# A nanobody against the β-strands of an Ignicoccus DUF211 protein

A histidine stood out among the acidic, basic and aliphatic side chains of this site on a DUF211 domain-containing protein from Ignicoccus. The site was made almost entirely of β-strands, and a 123-residue nanobody was modelled across them. The structures and the effects of mutation all came from computation on the interface, with nothing measured in the laboratory.

Target sequence: MGKIKRLLLDTLKPLKGLSIIDIAKEIVDMEGLGRVTIKVDEMDVETVTLSIIVEGDDIDFEKLKAALEERGVVIHSIDEVTAEKE

Starting nanobody: QVQLQESGGGLVQAGSSLRLACAATGSTSSIKSTGWYRQAPGKQRGMVAIIYSNGRTYYADSVKGRFTISRDNAKNTVYLQMNSLKPEDTATYYCHASVRDSSSPSNDKIFYWGQGTQVTVSS

This is the structural model for those sequences.
Amino acid sequence: MGKIKRLLLDTLKPLKGLSIIDIAKEIVDMEGLGRVTIKVDEMDVETVTLSIIVEGDDIDFEKLKAALEERGVVIHSIDEVTAEKE
Amino acid sequence: QVQLQESGGGLVQAGSSLRLACAATGSTSSIKSTGWYRQAPGKQRGMVAIIYSNGRTYYADSVKGRFTISRDNAKNTVYLQMNSLKPEDTATYYCHASVRDSSSPSNDKIFYWGQGTQVTVSS
Repeated sequence: MGKIKRLLLDTLKPLKGLSIIDIAKEIVDMEGLGRVTIKVDEMDVETVTLSIIVEGDDIDFEKLKAALEERGVVIHSIDEVTAEKE
Repeated sequence: QVQLQESGGGLVQAGSSLRLACAATGSTSSIKSTGWYRQAPGKQRGMVAIIYSNGRTYYADSVKGRFTISRDNAKNTVYLQMNSLKPEDTATYYCHASVRDSSSPSNDKIFYWGQGTQVTVSS
């Protein structure tokens, strides 16, 4: 059965709120994750769009989505998925 | 590698409607999002509306319920229907597109901008 190793997410969050530094630290601590990279793509008066790269051994997307949403980050699309055999 | 051409701007009275169009040419199949930003003199540029390649849309609070973004894939054109226009909607409207750069190790976004079209709403 294949396992998800990497996701590239196109996301948006409010400009105010939890910093991307704190989001990266908290998300990477989730079981099955090993690295989180957050890039700021664009910023306007109220929002920031982010490219988020998540890498891990067996990424649970629904748990990741819920954790990001809890921190104000909305996923607009999944732009890249890498899966590998066990 | 993507060119954007806006059209449809003009001078209208408050309460009127306008429809902006953004025609894309070049490597258009790689576009991830297309949208509209606006900037009034002395103000920071702000997002108005975005449509993603998967069909999701996002609107600034100030335009929700009045503006509608849509896409015609056959024409590679994105539209902004602006209804119930107010003087505070007066701005230069810029078309904006994002593309993922597959030659980048982290698949970075590249942004393209149109030259802008003026919308002026008189009271």

Residues are numbered sequentially along each chain, without an antibody numbering scheme. At the start, the nanobody's CDR2 gathered around that histidine, target His76, using Tyr52, Asn54, Arg56 and Tyr58. CDR3 brought charged side chains, pairing Arg100 with target Asp79, Asp108 with target Lys39, and Lys109 with target Asp10 and Asp41. The framework met target Glu42, Asp44 and Val45. Each variant was built on the current lead, the best design up to that point, and compared with it.

## S106N

S106N, in CDR3, was predicted to improve binding. Ser106 had made a hydrogen bond with target Lys39, whereas the asparagine bonded to target Arg6 and rested against Ile53. Next door, binder Asn107 gave up its packing against target Leu8 and gained a hydrogen bond to Glu80.

The longer amide side chain probably let this stretch of the loop reach a more suitable set of partners, while target Lys39 still had binder Asp108 to pair with. This variant became the current lead.

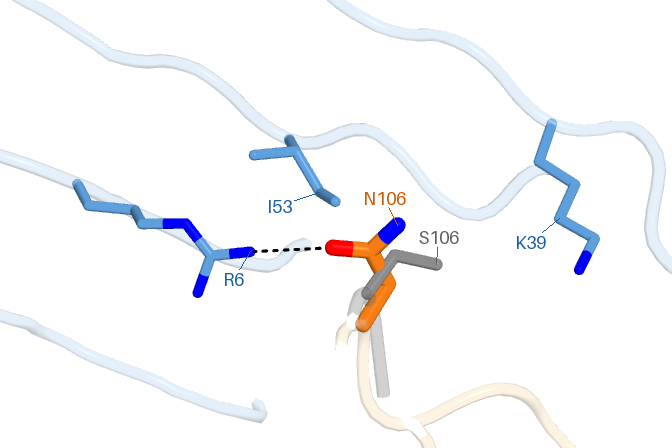
S106N beside target Arg6, Lys39 and Ile53, with the old side chain in gray, the new one in orange and target residues in blue. Each close-up shows one of several predicted models, with close polar atoms joined by dashes; only those that persist from model to model count as bonds in the text.

## Y58G and D108A

With Y58G in CDR2 and D108A in CDR3, predicted binding was weaker. In the current lead, the Tyr58 ring lay against target Leu12, Thr47 and His76, and Asp108 formed its salt bridge with target Lys39. Glycine offers no side chain for packing and alanine has no charge, so either loss could have mattered. The variant could not be placed reliably on the target, and neither mutation was kept.

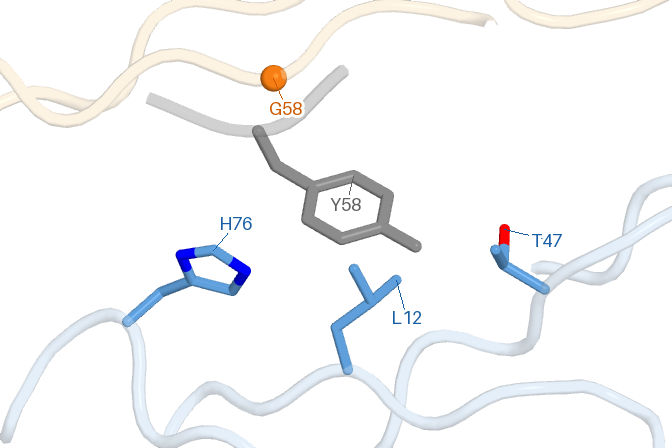
Y58G with target Leu12, Thr47 and His76.

## Y52K and D108S

The combination of Y52K and D108S was predicted to impair binding. Lys52 preserved the tyrosine's packing against target His76, added a hydrogen bond to it and formed a salt bridge with target Asp10. Ser108, however, only grazed target Lys39, where the aspartate had made an ion pair.

Elsewhere, binder Lys32 lost its packing against target Asp79, binder Arg56 its packing against His76, and binder Asn107 its hydrogen bond to Glu80. The attractive new contacts at position 52 apparently did not repay these losses, although the cost could not be divided between the mutations. Both were dropped.

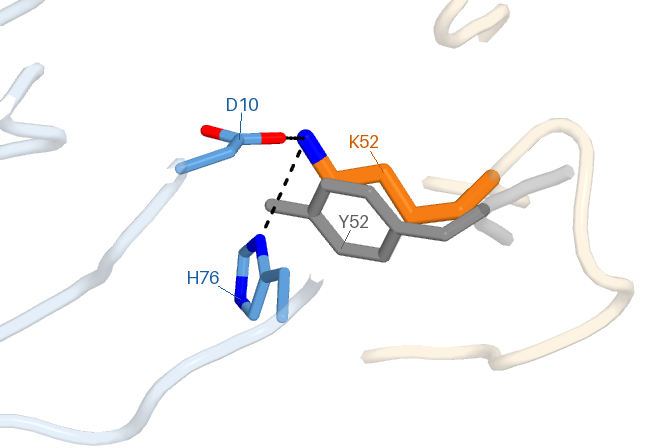
Y52K alongside target Asp10 and His76.

## R100G and D108R

When R100G and D108R were made together in CDR3, predicted binding was much weaker. Arg100 had lain against target Leu8, hydrogen-bonded to Ser51 and paired with Asp79, and glycine has no side chain to do any of this. D108R also put a positive charge where an acid had faced target Lys39. Both changes were plausible liabilities, but no dependable model of the complex emerged to distinguish them. The current lead stood.

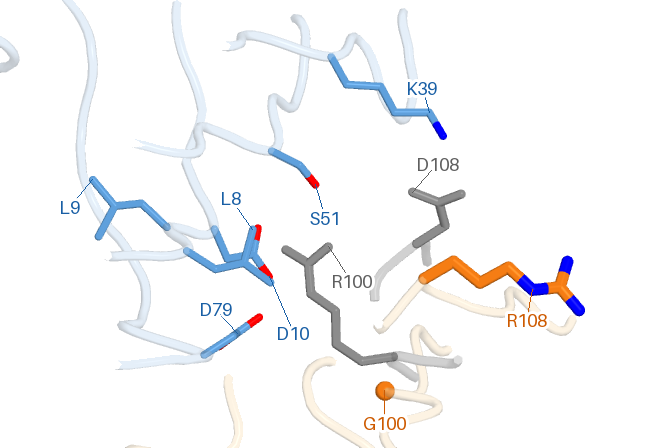
R100G and D108R laid onto the earlier design's pose, with target residues including Leu8, Lys39, Ser51 and Asp79.

## N54S and R100N

N54S paired with R100N was predicted to impair binding severely. Binder Asn54 had made a hydrogen bond to the backbone of target His76, which a shorter serine might fail to reach. At position 100, asparagine lacked both the length and the charge with which arginine had engaged target Leu8, Ser51 and Asp79. The variant's placement was uncertain, so these remained inferences from the old contacts, and the pair was discarded.

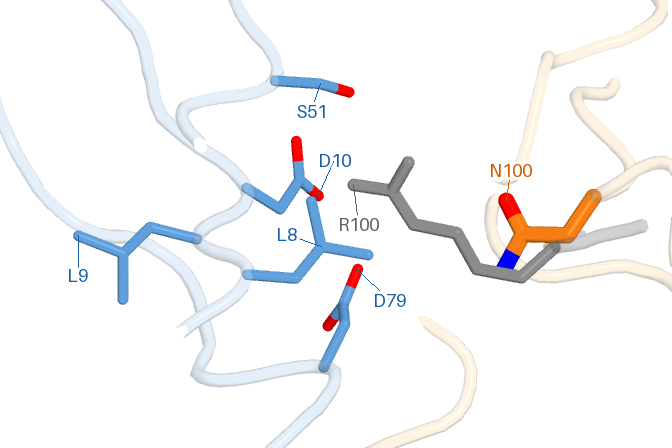
R100N near target Leu8, Ser51 and Asp79.

## N54Q

N54Q on its own left predicted binding about the same. The glutamine, longer by a methylene, exchanged the hydrogen bond to the backbone of target His76 for packing against the adjacent Ser77. A salt bridge between binder Lys32 and target Asp79 was also lost. Gains and losses seemed roughly to cancel, and the current lead retained Asn54.

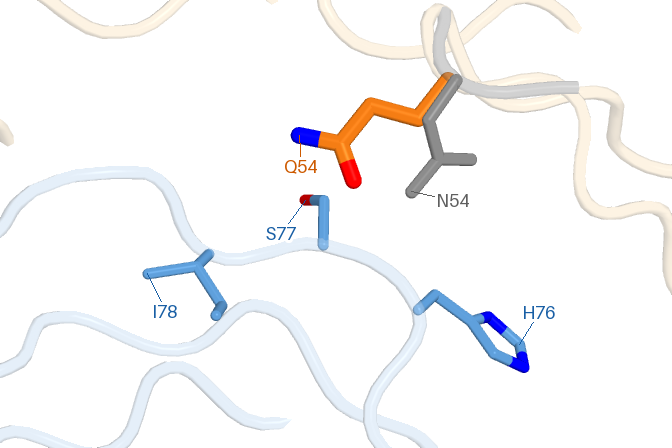
N54Q next to target His76, Ser77 and Ile78.

## R100K

R100K made predicted binding much weaker. The positive charge was preserved, yet the nanobody no longer had a well-defined position on the target. Arginine ends in a flat guanidinium group that can donate hydrogen bonds in several directions, which probably allowed it to serve target Ser51 and Asp79 together while lying against Leu8. Lysine's compact amino group is less suited to that arrangement. Charge alone appeared insufficient, and Arg100 stayed.

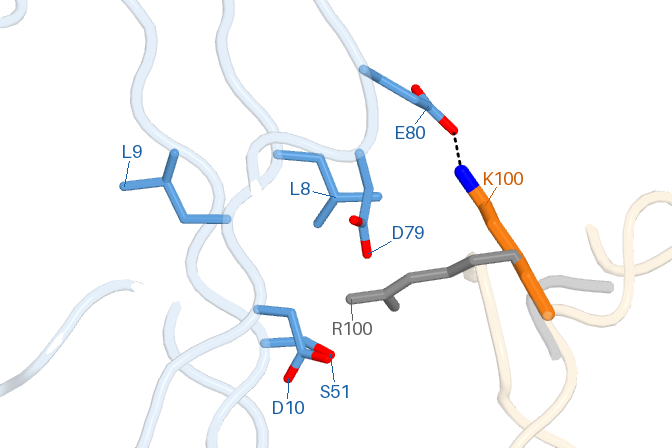
R100K with target residues including Leu8, Ser51, Asp79 and Glu80.

## R100N

As a single mutation, R100N was predicted to impair binding greatly. Again there was no trustworthy complex from which to read new contacts. The result showed that this substitution could do heavy damage without N54S beside it. Taken with the lysine variant, it suggested that the patch formed by target Leu8, Ser51 and Asp79 called for arginine's combination of reach, charge and shape. The mutation was not adopted.

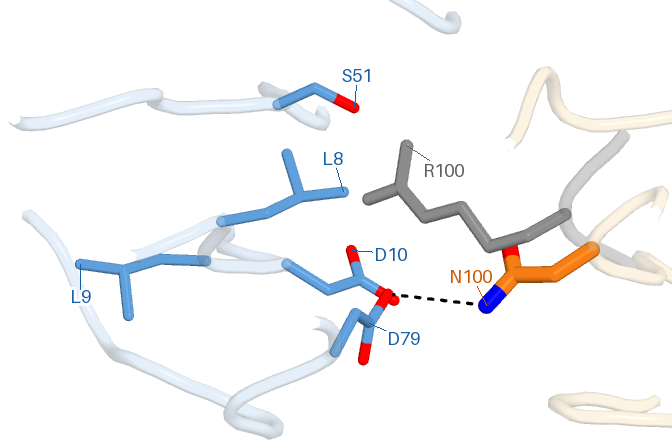
R100N shown against target Leu8, Leu9, Asp10, Ser51 and Asp79.

## Y52A and Y58W

Changing both CDR2 tyrosines that met the target, through Y52A and Y58W, gave weaker predicted binding. Tyr52 had leaned on target His76, and Tyr58 on Leu12, Thr47 and His76. Alanine may have left a gap beside the histidine, or the larger indole may have fitted poorly in place of the phenol. The modelled arrangement was too uncertain to decide, and both tyrosines were retained.

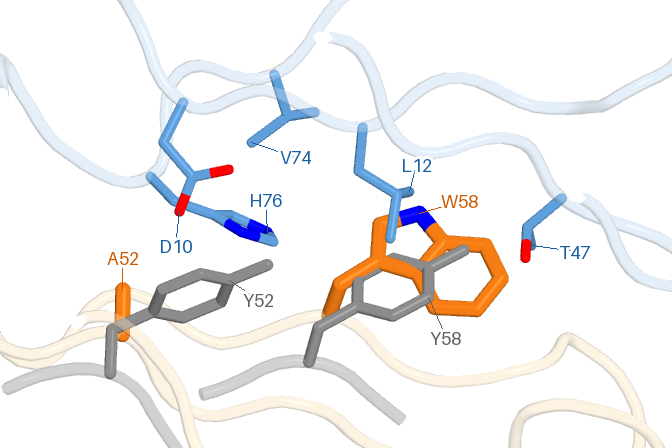
Y52A and Y58W among target Asp10, Leu12, Thr47, Val74 and His76.

## T57N

T57N left predicted binding essentially unchanged. Although this CDR2 position lay between the contacting residues Arg56 and Tyr58, neither threonine nor asparagine touched the target consistently. Neighbouring side chains in an extended segment tend to point in opposite directions, which may explain the tolerance. The current lead kept its threonine.

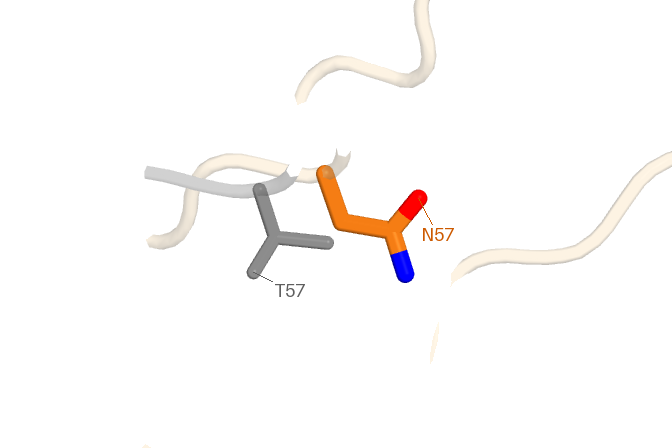
T57N, with no target residue near enough to be drawn.

## Y52N

Y52N was predicted to impair binding. Asn52 still made contact with target His76, as the tyrosine had, but binder Arg56 no longer packed against that histidine. A small amide presents less surface than an aromatic ring, and the ring may also have helped to organize the neighbouring CDR2 side chains. Because this mutation came alone, it gave direct support for keeping Tyr52.

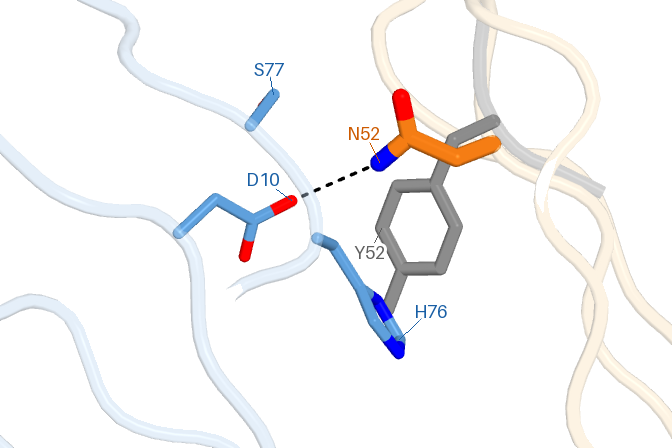
Y52N beside target Asp10, His76 and Ser77.

## R56S

With R56S in CDR2, predicted binding was much stronger. Arg56 had lain against target His76 and hydrogen-bonded to the backbone of Ile75. Serine kept the packing and made its hydrogen bond to His76 itself. The nearby tyrosines adjusted as well: binder Tyr52 gained contact with target Asp10, while Tyr58 came away from His76.

A small polar residue probably let CDR2 settle more comfortably around the histidine, without the cost of immobilizing a long, flexible side chain. The variant became the current lead, now carrying S106N and R56S.

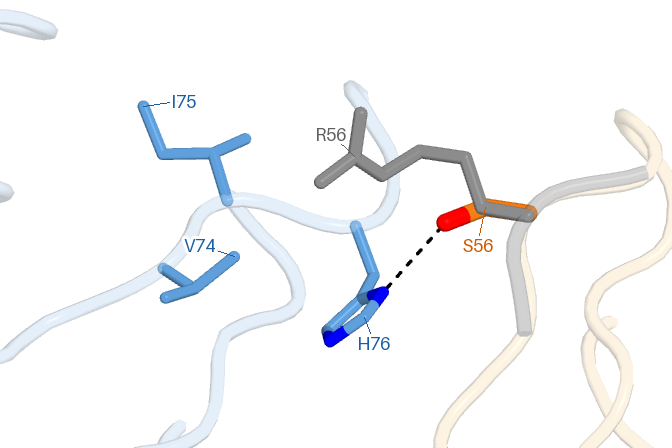
R56S with target Val74, Ile75 and His76.

## S56D

At the same position, S56D was predicted to impair binding sharply. Where serine had both packed against and hydrogen-bonded to target His76, aspartate made only glancing contact, and binder Tyr52 lost its packing against target Asp10. A carboxylate is costly to strip of water and, unlike a hydroxyl, cannot donate a hydrogen bond. Since serine outperformed both arginine and aspartate, the position seemed to prefer something small and uncharged. Ser56 remained.

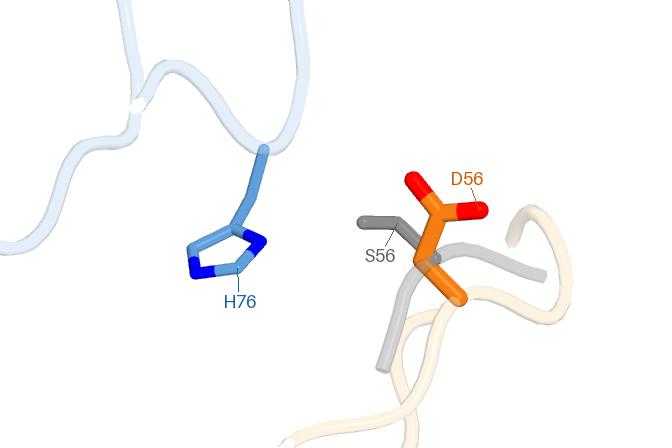
S56D next to target His76.

## Y58E

Y58E led to weaker predicted binding. In the current lead, Tyr58 rested on target Leu12 and Thr47. Glutamate kept the contact with Leu12, lost Thr47, and both touched and hydrogen-bonded to His76. Framework Arg45 of the binder also gained a salt bridge with target Glu42.

The contacts alone did not explain the decline. Possibly a charged group was a poor substitute for an aromatic ring beside the hydrophobic leucine. The tyrosine was kept.

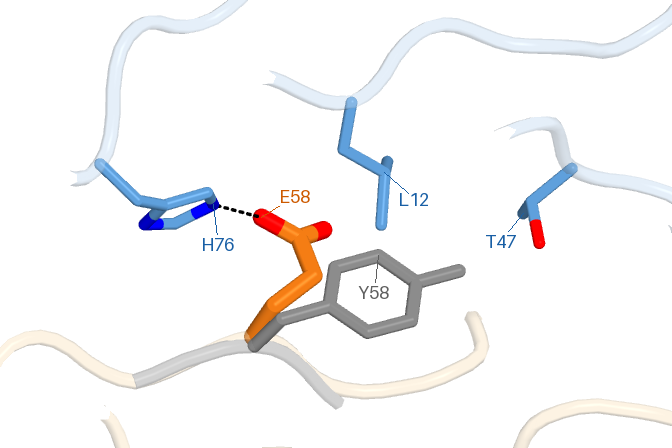
Y58E near target Leu12, Thr47 and His76.

## K32H and Y52F

K32H in CDR1, together with Y52F in CDR2, was predicted to impair binding heavily. Lys32 had lain against target Asp79, and Tyr52 against target Asp10 and His76. Histidine is shorter than lysine and mostly neutral, while phenylalanine lacks the tyrosine hydroxyl, so each mutation removed a feature suited to an acidic neighbour. With no reliable structure for the variant and neither change tested alone, the cause stayed unresolved. Neither was carried forward.

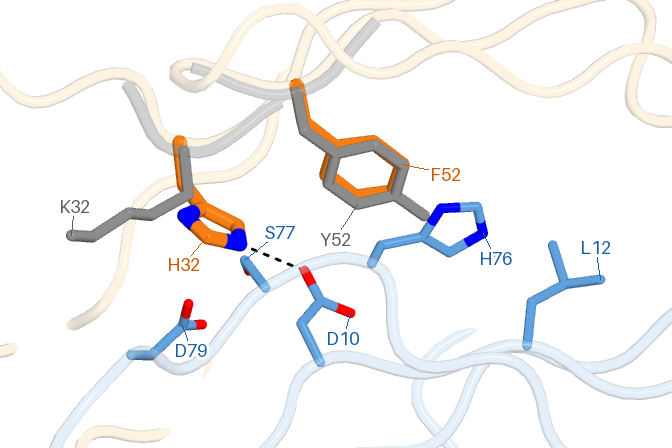
K32H and Y52F with target residues including Asp10, His76 and Asp79.

## N54Q and S98T

N54Q combined with the CDR3 mutation S98T was predicted to improve binding. In place of the asparagine's hydrogen bond to the backbone of target His76, Gln54 packed against Ser77 and hydrogen-bonded both to that residue and to the backbone of Ile78. Binder position 98 had no persistent target contact as either serine or threonine.

N54Q had been neutral earlier, when position 56 was still arginine. Ser56 may have let the glutamine approach the strand differently, or the β-branched Thr98 may have steadied CDR3, so neither mutation could take the credit alone. Both were kept.

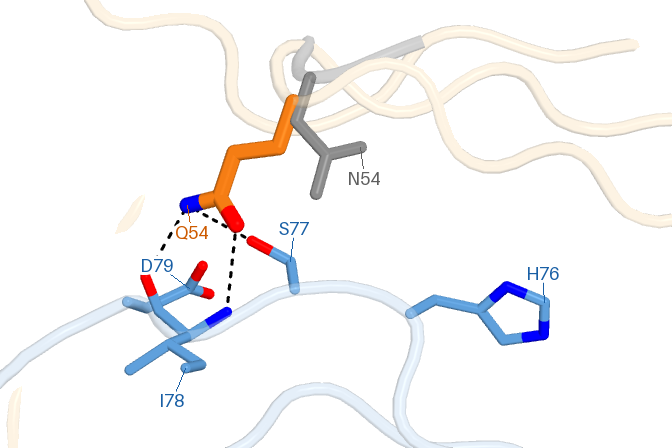
N54Q alongside target His76, Ser77, Ile78 and Asp79.

## The resulting nanobody

The best design overall carried N54Q, R56S, S98T and S106N. Its predicted binding was much stronger than that of the starting nanobody, and its interface was modelled with confidence.

Final sequence: QVQLQESGGGLVQAGSSLRLACAATGSTSSIKSTGWYRQAPGKQRGMVAIIYSQGSTYYADSVKGRFTISRDNAKNTVYLQMNSLKPEDTATYYCHATVRDSSSPNNDKIFYWGQGTQVTVSS

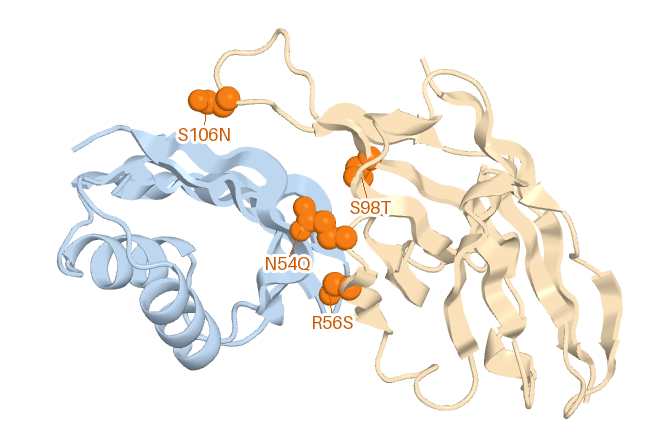
The whole final complex, with the target in pale blue, the binder in pale orange and the side chains that differ from the start as orange spheres.

## What this target wants from a binder

The predictions favored arginine at binder position 100, spanning target Leu8, Ser51 and Asp79. Elsewhere in CDR3, they preferred asparagine to serine at 106, against target Arg6 and Ile53. The best design also retained the salt bridges of binder Asp108 and Lys109 and the framework contacts around target Glu42, although Asp108 was changed only in combinations and the others went untested.

Around target His76, the predictions favored a small, neutral hydroxyl side chain at binder position 56, with tyrosines at 52 and 58. Glutamine at 54, reaching target Ser77 and Ile78, was part of an improvement only alongside Ser56 and Thr98. The changes to avoid were replacing Arg100, even with lysine, shrinking Tyr52, and placing an acidic side chain at 56 or 58.